# Substitutions in a minibinder against an AsnC family transcriptional regulator

The target was an AsnC family transcriptional regulator from Hyphomicrobiales.

Target sequence: MRAVFVQLQCAPGKTYEVADALYEREVASELYSTSGEYDLLMKVYIDDGVDIGKFINENVANVPGIVRSLTTLTFKAF

Starting binder sequence: SHYILIVRLTNFPTDPDEMLAQVRDSLKEFAAEDKKKGVSLERLTRVFKDFKDEFLADGKIAKDSKFAQRLQNIQNSILKAFQ

This is the structural model for those sequences.
């Protein structure tokens, strides 16, 4: 199981609608409202062996009201 | 010190060309920061190898041998320029 962080830019006036949809899908372990270029920050746990791109595109990116997503992957360097 | 390589993917690309372009940008940024911190070429080379192995093990992209070689070529180019 791996944690992945996703930031979401929402269409004007759609942030609560997007957040509600993500909550109903039980995708996010943590979901925060943020300021700046992105409106939401989401932490997602993804099981080992799951295709991360397919998971995000099928469970997150297709929520109406999302304009852009930014997925942050981290790798231990040491 | 802990040291974490970060790869940032806008709209999580499904196109291998777009994926490689975004990964390249992340690796270039990482190497530039390492250069400023005085990280050795030897250490950066090891980090890039570990990243490639882990990244290719994840997701559907790991099945494309052409992708793996293209990623290695990108890493080699960045390492060559690192001095």
């Amino acid at each position: 199981m791996r944690a992945v962080f996703v930031q979401l830019q929402c269409a004007p006036g759609k942030t609560y609608e997007v957040a509600d949809a993500l909550y109903e899908r039980e995708v996010a372990s943590e979901l925060y409202s943020t300021s700046g270029e992105y409106d939401l920050l989401m932490k997602v746990y993804i099981d080992d062996g799951v295709d991360i791109g397919k998971f995000i595109n099928e469970n997150v990116a297709n929520v109406p009201g999302i304009v852009r997503s930014l997925t942050t992957l981290t790798f231990k360097a040491f | 010190s802990h040291y974490i390589l970060i790869v940032r993917l806008t709209n999580f690309p499904t196109d291998p060309d777009e994926m490689l372009a975004q990964v390249r940008d992340s690796l270039k940024e990482f190497a530039a920061e390492d250069k400023k911190k005085g990280v050795s070429l030897e250490r950066l080379t090891r980090v890039f190898k570990d990243f490639k192995d882990e990244f290719l093990a994840d997701g559907k992209i790991a099945k494309d041998s052409k992708f793996a070689q293209r990623l290695q070529n990108i890493q080699n180019s960045i390492l060559k320029a690192f001095q």

All structures and binding outcomes here were computed, not measured.

## Round 1: Asn11→Glu

The binder's Asn11→Glu substitution was predicted to diminish binding sharply. From its loop, Asn11 had rested against target Arg68 and hydrogen-bonded to target Ser69 through both backbone and side chain. Glu11 could not be placed reliably, but its carboxylate cannot donate a hydrogen bond as an amide does, which may explain the loss. The starting sequence remained the working design.

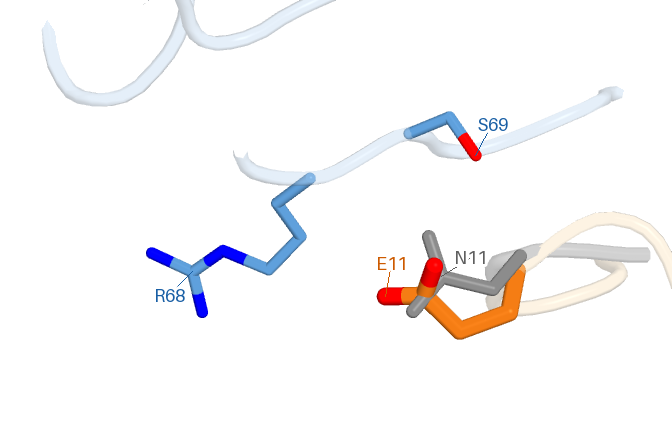
Asn11→Glu beside target Arg68 and Ser69, with the old side chain gray, the new one orange and target residues blue. Throughout, dashed lines are the polar contacts of just the one model drawn; the description keeps to bonds found in a majority of the models.

## Round 2: Arg8→His

Arg8→His, in the binder's strand, left predicted binding about the same. Arginine had only grazed target Leu70, Thr71 and Thr72, whereas histidine lay against Leu70 and Thr72 and hydrogen-bonded to the latter. The closer contact brought no evident benefit, and Arg8 stayed.

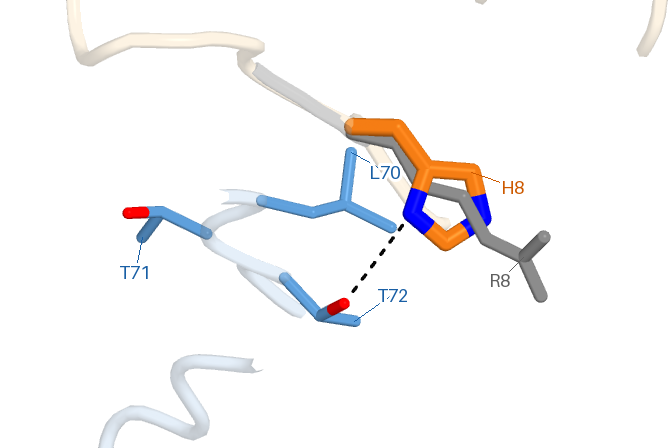
Arg8→His beside target Leu70, Thr71 and Thr72.

## Round 3: Thr10→Tyr

With Thr10→Tyr, the design was predicted to bind more weakly. Threonine had leaned on target Arg68 from the binder's strand, while the position of tyrosine was uncertain. A bulky aromatic ring may have been hard to accommodate there. Thr10 was retained.

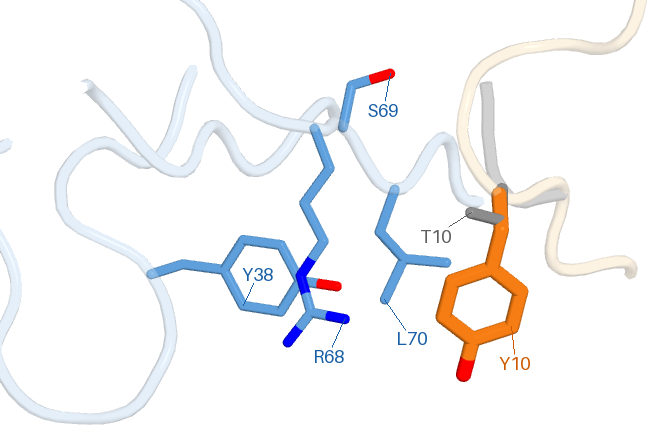
Thr10→Tyr near target Tyr38, Arg68, Ser69 and Leu70.

## Round 4: Gly59→Met

The modelled interaction became much stronger with Gly59→Met, in the binder's second helix. Glycine had made no steady target contact, whereas methionine lightly touched target Asp51, Ile52, Gly53 and Leu73, plausibly beginning to fill a partly hydrophobic space.

Elsewhere, binder Phe12 gained a backbone hydrogen bond to target Asn57, and binder Phe30 met target Ala77. Binder Phe55 also took over from Leu9 against target Leu73, so some of the benefit may have come from a wider settling of the interface. This variant became the working design.

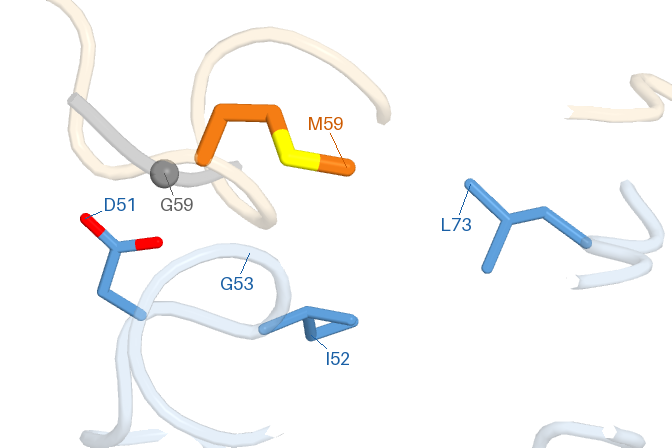
Gly59→Met near target Asp51, Ile52, Gly53 and Leu73.

## Round 5: Thr14→Tyr

The loop substitution Thr14→Tyr was expected to hurt considerably. Threonine had merely brushed target Asn57, while tyrosine reached target Gly53 and hydrogen-bonded to target Thr71. Binder Lys60 gained a hydrogen bond to the backbone of target Gly49, but binder Phe12 lost its contacts with target Ile52, Gly53 and Asn57. The new ring apparently displaced a more useful neighbour, and it was not kept.

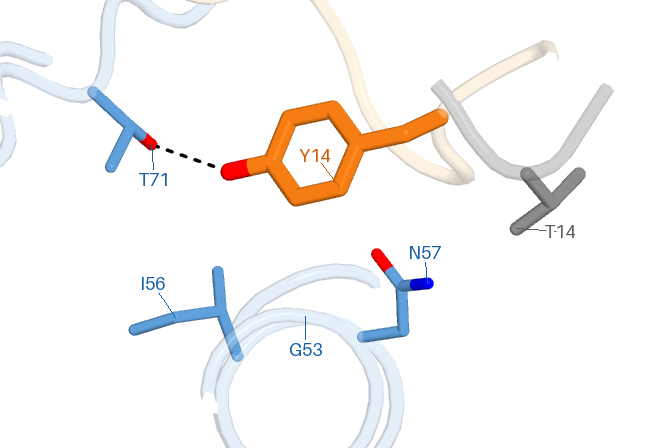
Thr14→Tyr among target Gly53, Ile56, Asn57 and Thr71.

## Round 6: Phe30→Trp

Phe30→Trp, in the binder's first helix, made the design far less likely to bind, by the model. Phenylalanine had sat against target Ala77, but tryptophan found no lasting target contact. The larger indole probably did not fit the same space, and Phe30 stayed.

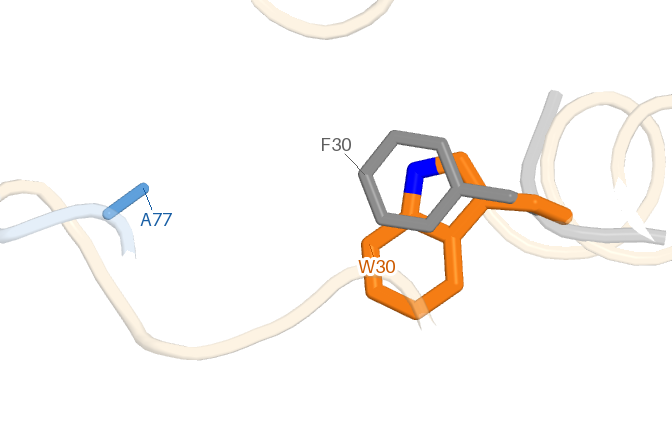
Phe30→Trp beside target Ala77.

## Round 7: Asn11→Ile

The Asn11→Ile variant was predicted to bind much more weakly and was set aside. Asparagine had engaged target Arg68 and the backbone of target Ser69, whereas isoleucine had no dependable placement. Its branched hydrocarbon side chain cannot form hydrogen bonds, a likely handicap at this polar site.

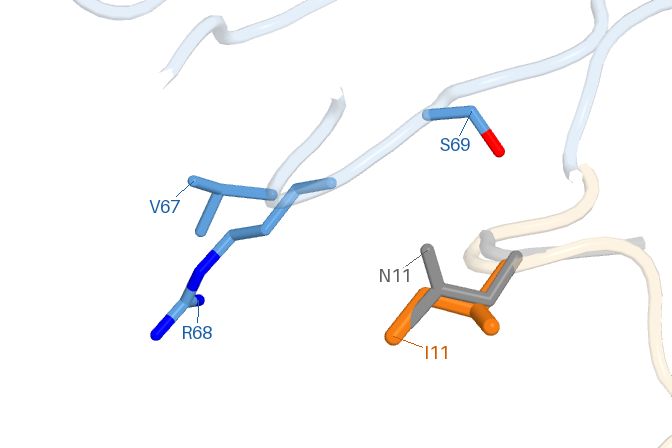
Asn11→Ile near target Val67, Arg68 and Ser69.

## Round 8: Asn11→Tyr

Predicted binding fell steeply with Asn11→Tyr. Tyrosine preserved the contact with target Arg68 and the backbone pairing with target Ser69, but lost the side-chain hydrogen bond to the Ser69 backbone. Together with the glutamate and isoleucine results, this suggested that the position needed a short, well-placed hydrogen-bond donor. Asn11 was retained.

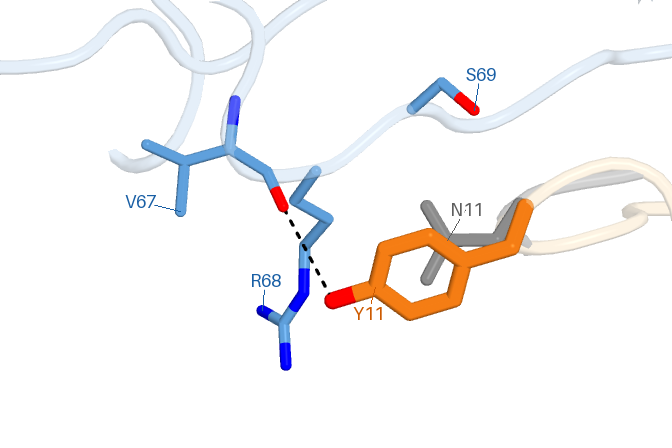
Asn11→Tyr near target Val67, Arg68 and Ser69.

## Round 9: Phe12→Ile

Phe12→Ile made no appreciable difference to the modelled interaction. This loop residue lost touch with target Ile52 but still met target Gly53, Ile56 and Thr71, and kept its backbone hydrogen bond to target Asn57. Binder Met59 settled against target Gly53, while binder Lys60 lost a hydrogen bond to the backbone of target Asp48. An aromatic ring seemed dispensable here, although the working design kept Phe12.

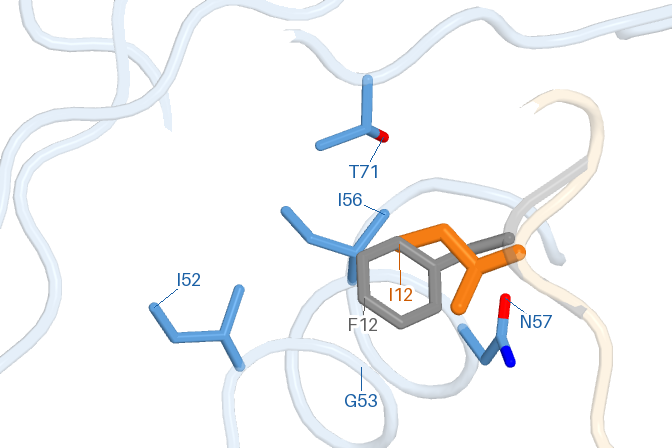
Phe12→Ile among target Ile52, Gly53, Ile56, Asn57 and Thr71.

## Round 10: Leu9→Phe

In the binder's strand, Leu9→Phe was predicted to diminish binding. Backbone pairing with target Thr71 persisted, the ring reached target Leu73, and binder Arg8 gained contact with target Thr72. These contacts did not explain the decline. Leu9 stayed.

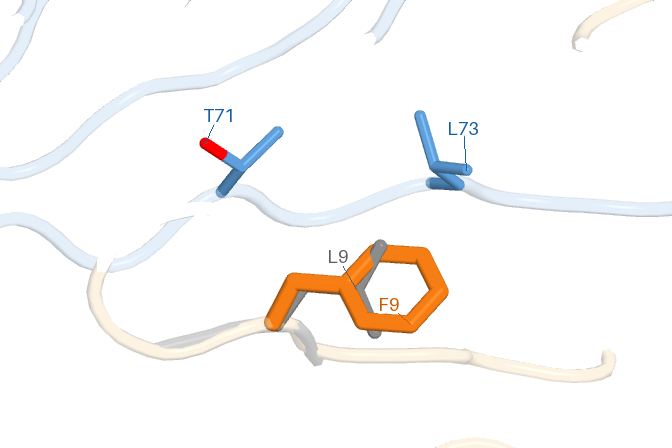
Leu9→Phe beside target Thr71 and Leu73.

## Round 11: Tyr3→Lys, Leu9→Phe and Phe12→Ile

Combining Tyr3→Lys, Leu9→Phe and Phe12→Ile weakened the modelled interaction. The substituted residues kept their backbone hydrogen bonds to target Ala77, Thr71 and Asn57, respectively, though Ile12 no longer reached target Ile52. Binder Arg8 and Asn11 gained hydrogen bonds to target Thr72 and Ser69, while binder Lys60 lost its bond to target Asp48. The outcome resembled that of Leu9→Phe alone, but the effect of Lys3 could not be separated. None was carried forward.

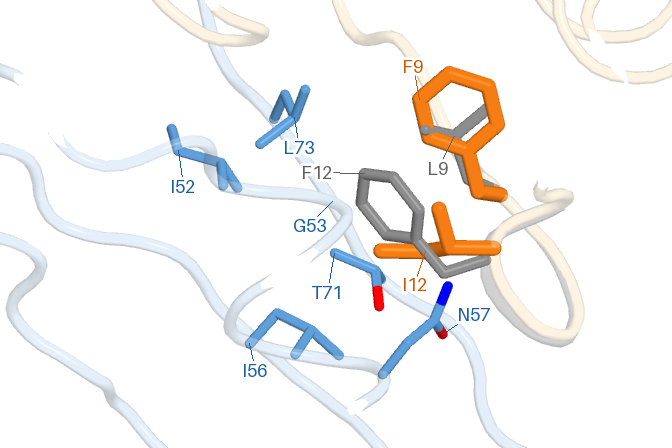
Phe12→Ile and Leu9→Phe with target Ile52, Gly53, Ile56, Asn57, Thr71 and Leu73.

## Round 12: Leu9→Met, Thr10→Trp and Asn11→Thr

A design carrying Leu9→Met, Thr10→Trp and Asn11→Thr was far less likely to bind, by the model, and was dropped. Backbone pairing with target Thr71 and Ser69 survived. Trp10 lay against target Leu70 instead of Arg68, and Thr11 lacked both the Arg68 contact and the side-chain bond to the Ser69 backbone. Losing Asn11 may have been enough, given the earlier rounds, but the other substitutions could have contributed.

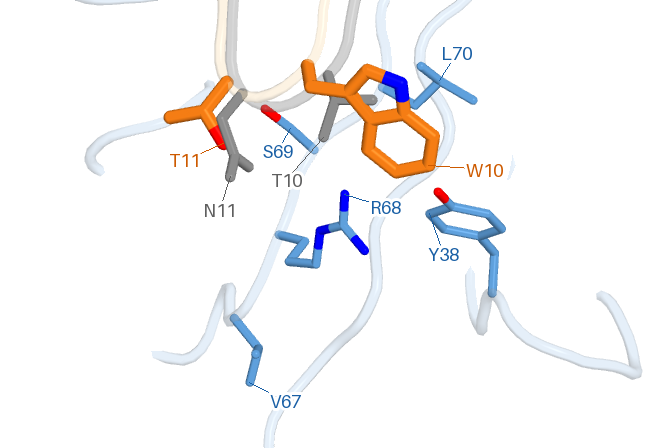
Thr10→Trp and Asn11→Thr with target Tyr38, Val67, Arg68, Ser69 and Leu70.

## Round 13: Leu5→Lys, Phe51→Leu and Lys60→Arg

Together, Leu5→Lys, Phe51→Leu and Lys60→Arg were expected to hurt greatly. In the binder's strand, Lys5 lost the backbone pairing with target Phe75 and only skimmed target Leu73 and Thr74. Leu51 still met Phe75 from the second helix. In the following loop, Arg60 held target Asp51, adding a backbone hydrogen bond, but gave up target Asp48, Gly49 and Val50.

Binder Tyr3, Phe30 and Val47 all lost contacts with target Ala77, although binder His2 and Tyr3 picked up target Phe78 and Lys76. A charge near the hydrophobic Phe75 may have loosened this end of the interface, but no substitution was tested alone. The working design was unchanged.

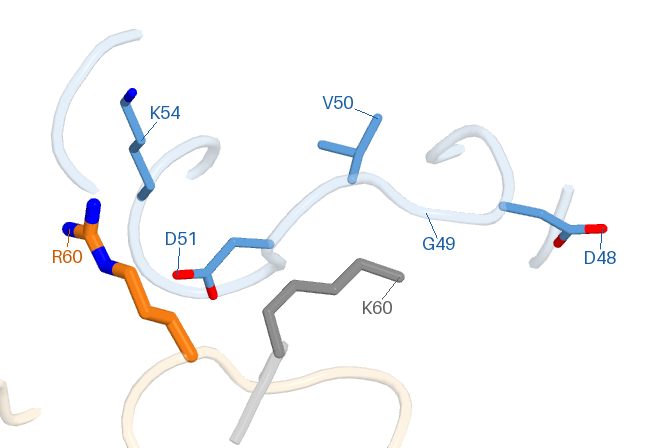
Lys60→Arg near target Asp48, Gly49, Val50, Asp51 and Lys54.

## Round 14: Phe12→Met

With Phe12→Met, the design was predicted to bind more tightly. Methionine gave up target Ile52, kept target Gly53, Ile56 and Thr71, and nestled against target Asn57 while preserving the backbone hydrogen bond to it. Its flexible, unbranched chain may have followed this surface better than either a rigid ring or branched isoleucine. Met12 entered the working design.

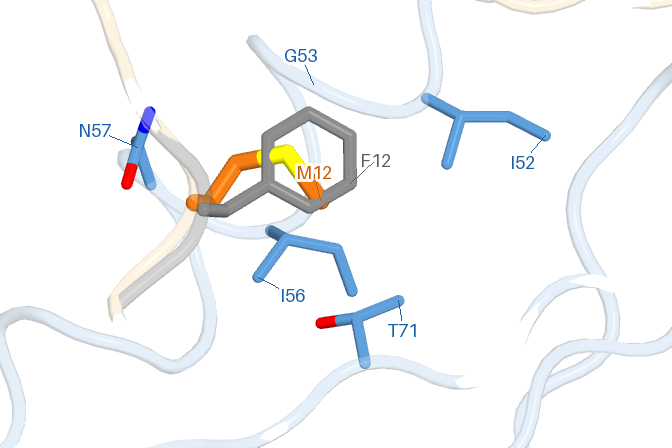
Phe12→Met among target Ile52, Gly53, Ile56, Asn57 and Thr71.

## Round 15: Leu9→Gln, Met12→Ser and Asp58→Ile

The modelled interaction became much weaker with Leu9→Gln, Met12→Ser and Asp58→Ile. Leu9 had paired with target Thr71, and Met12 had covered the patch around target Ile56. From the second helix, Asp58 had formed a salt bridge with target Arg2 and a backbone hydrogen bond with target Ile52. None of the replacements could be located with confidence. Removing hydrophobic bulk and a complementary charge could both have mattered, and the set was discarded.

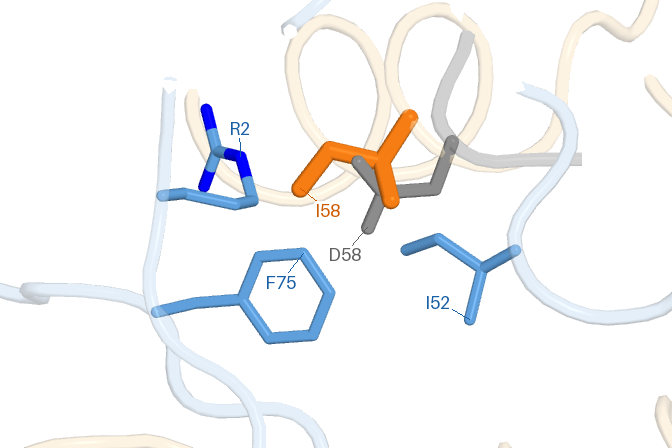
Asp58→Ile near target Arg2, Ile52 and Phe75.

## Round 16: Val47→Ala

Predicted binding was essentially unchanged by Val47→Ala, in the binder's second helix. Valine had pressed against target Ala77, which alanine scarcely reached. That contact apparently contributed little in this design, and Val47 stayed.

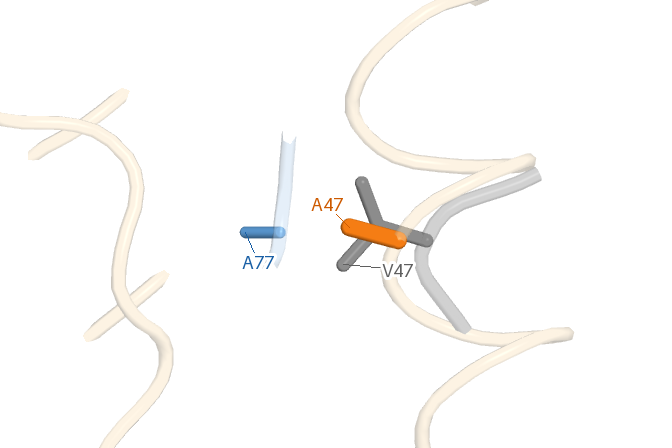
Val47→Ala beside target Ala77.

## Round 17: Thr10→Arg, Asp34→Met and Met59→Phe

Thr10→Arg, Asp34→Met and Met59→Phe were jointly predicted to boost binding. Arg10 left target Arg68 and only brushed target Ser69 and Leu70. In the first helix, Met34 reached target Phe78, where aspartate had made no steady contact. Met59 had by now rested on target Ile52, and Phe59 extended that contact to target Gly53 and Leu73.

Binder Val39 and Val47 also closed around target Phe78, and binder Tyr3 paired with its backbone, while binder Phe55 withdrew from target Leu73 and Phe75. Better hydrophobic coverage was a plausible cause, although no single substitution could be credited. All three joined the working design.

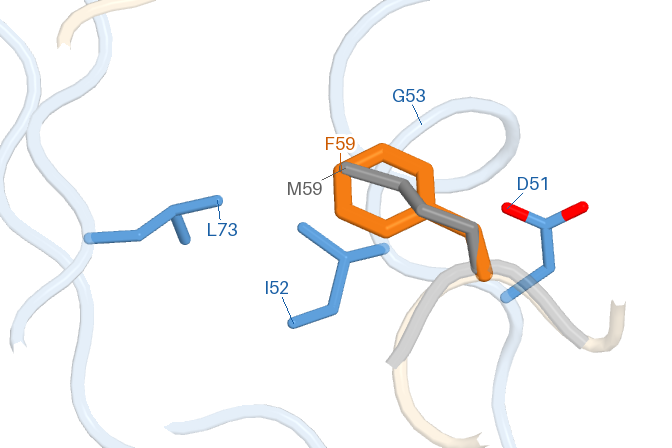
Met59→Phe near target Asp51, Ile52, Gly53 and Leu73.

## Round 18: Glu54→Tyr

Glu54→Tyr, in the binder's second helix, was expected neither to help nor to hurt. Both side chains lay against target Phe75, suggesting that this contact gained little from an aromatic partner. Glu54 was retained.

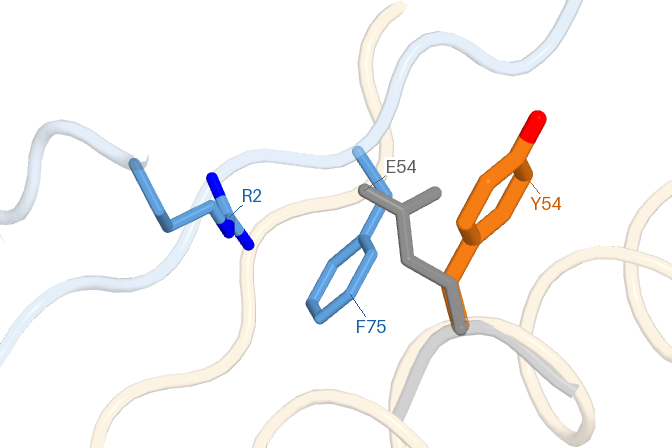
Glu54→Tyr near target Arg2 and Phe75.

## The final design

The best design overall came from round 17 and was predicted to bind far more tightly than the start, with a confidently modelled interface. It differed from the start by Thr10→Arg, Phe12→Met, Asp34→Met and Gly59→Phe.

Final binder sequence: SHYILIVRLRNMPTDPDEMLAQVRDSLKEFAAEMKKKGVSLERLTRVFKDFKDEFLADFKIAKDSKFAQRLQNIQNSILKAFQ

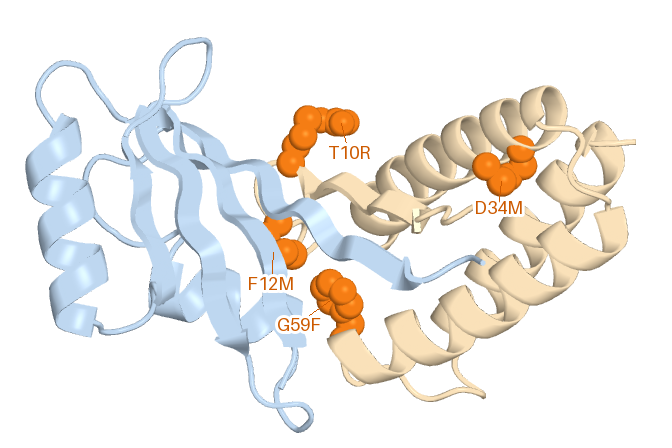
The final complex, with the target pale blue, the binder pale orange and side chains that differ from the start as orange spheres.

## What this target wants from a binder

The predictions favored a binder whose residues 3, 5, 7, 9 and 11 paired, backbone to backbone, along the target from Phe78 to Ser69. Asn11 was the clearest side-chain preference, probably because its amide bonded to the backbone of target Ser69. Leucine fared better than phenylalanine at binder position 9.

Around that strand, the models favored well-fitted hydrophobic side chains. Methionine at binder position 12 suited target Gly53, Ile56, Asn57 and Thr71, and a large nonpolar residue at position 59 suited target Ile52 and Leu73. In the best design, binder Leu5, Val7 and Phe51 covered target Phe75, while binder Phe30, Met34, Val39 and Val47 surrounded target Ala77 and Phe78. Binder Asp58 paired with target Arg2, and binder Lys60 lay along the target's Asp48–Asp51 loop, though neither was varied alone.

The predictions argued against replacing Asn11, placing aromatic rings at binder positions 9, 10 or 14, or enlarging Phe30. Combinations that put polar residues at positions 5, 9 or 12 also fared poorly. Positions 8, 47 and 54 tolerated the substitutions tried, and added contacts alone did not ensure tighter predicted binding.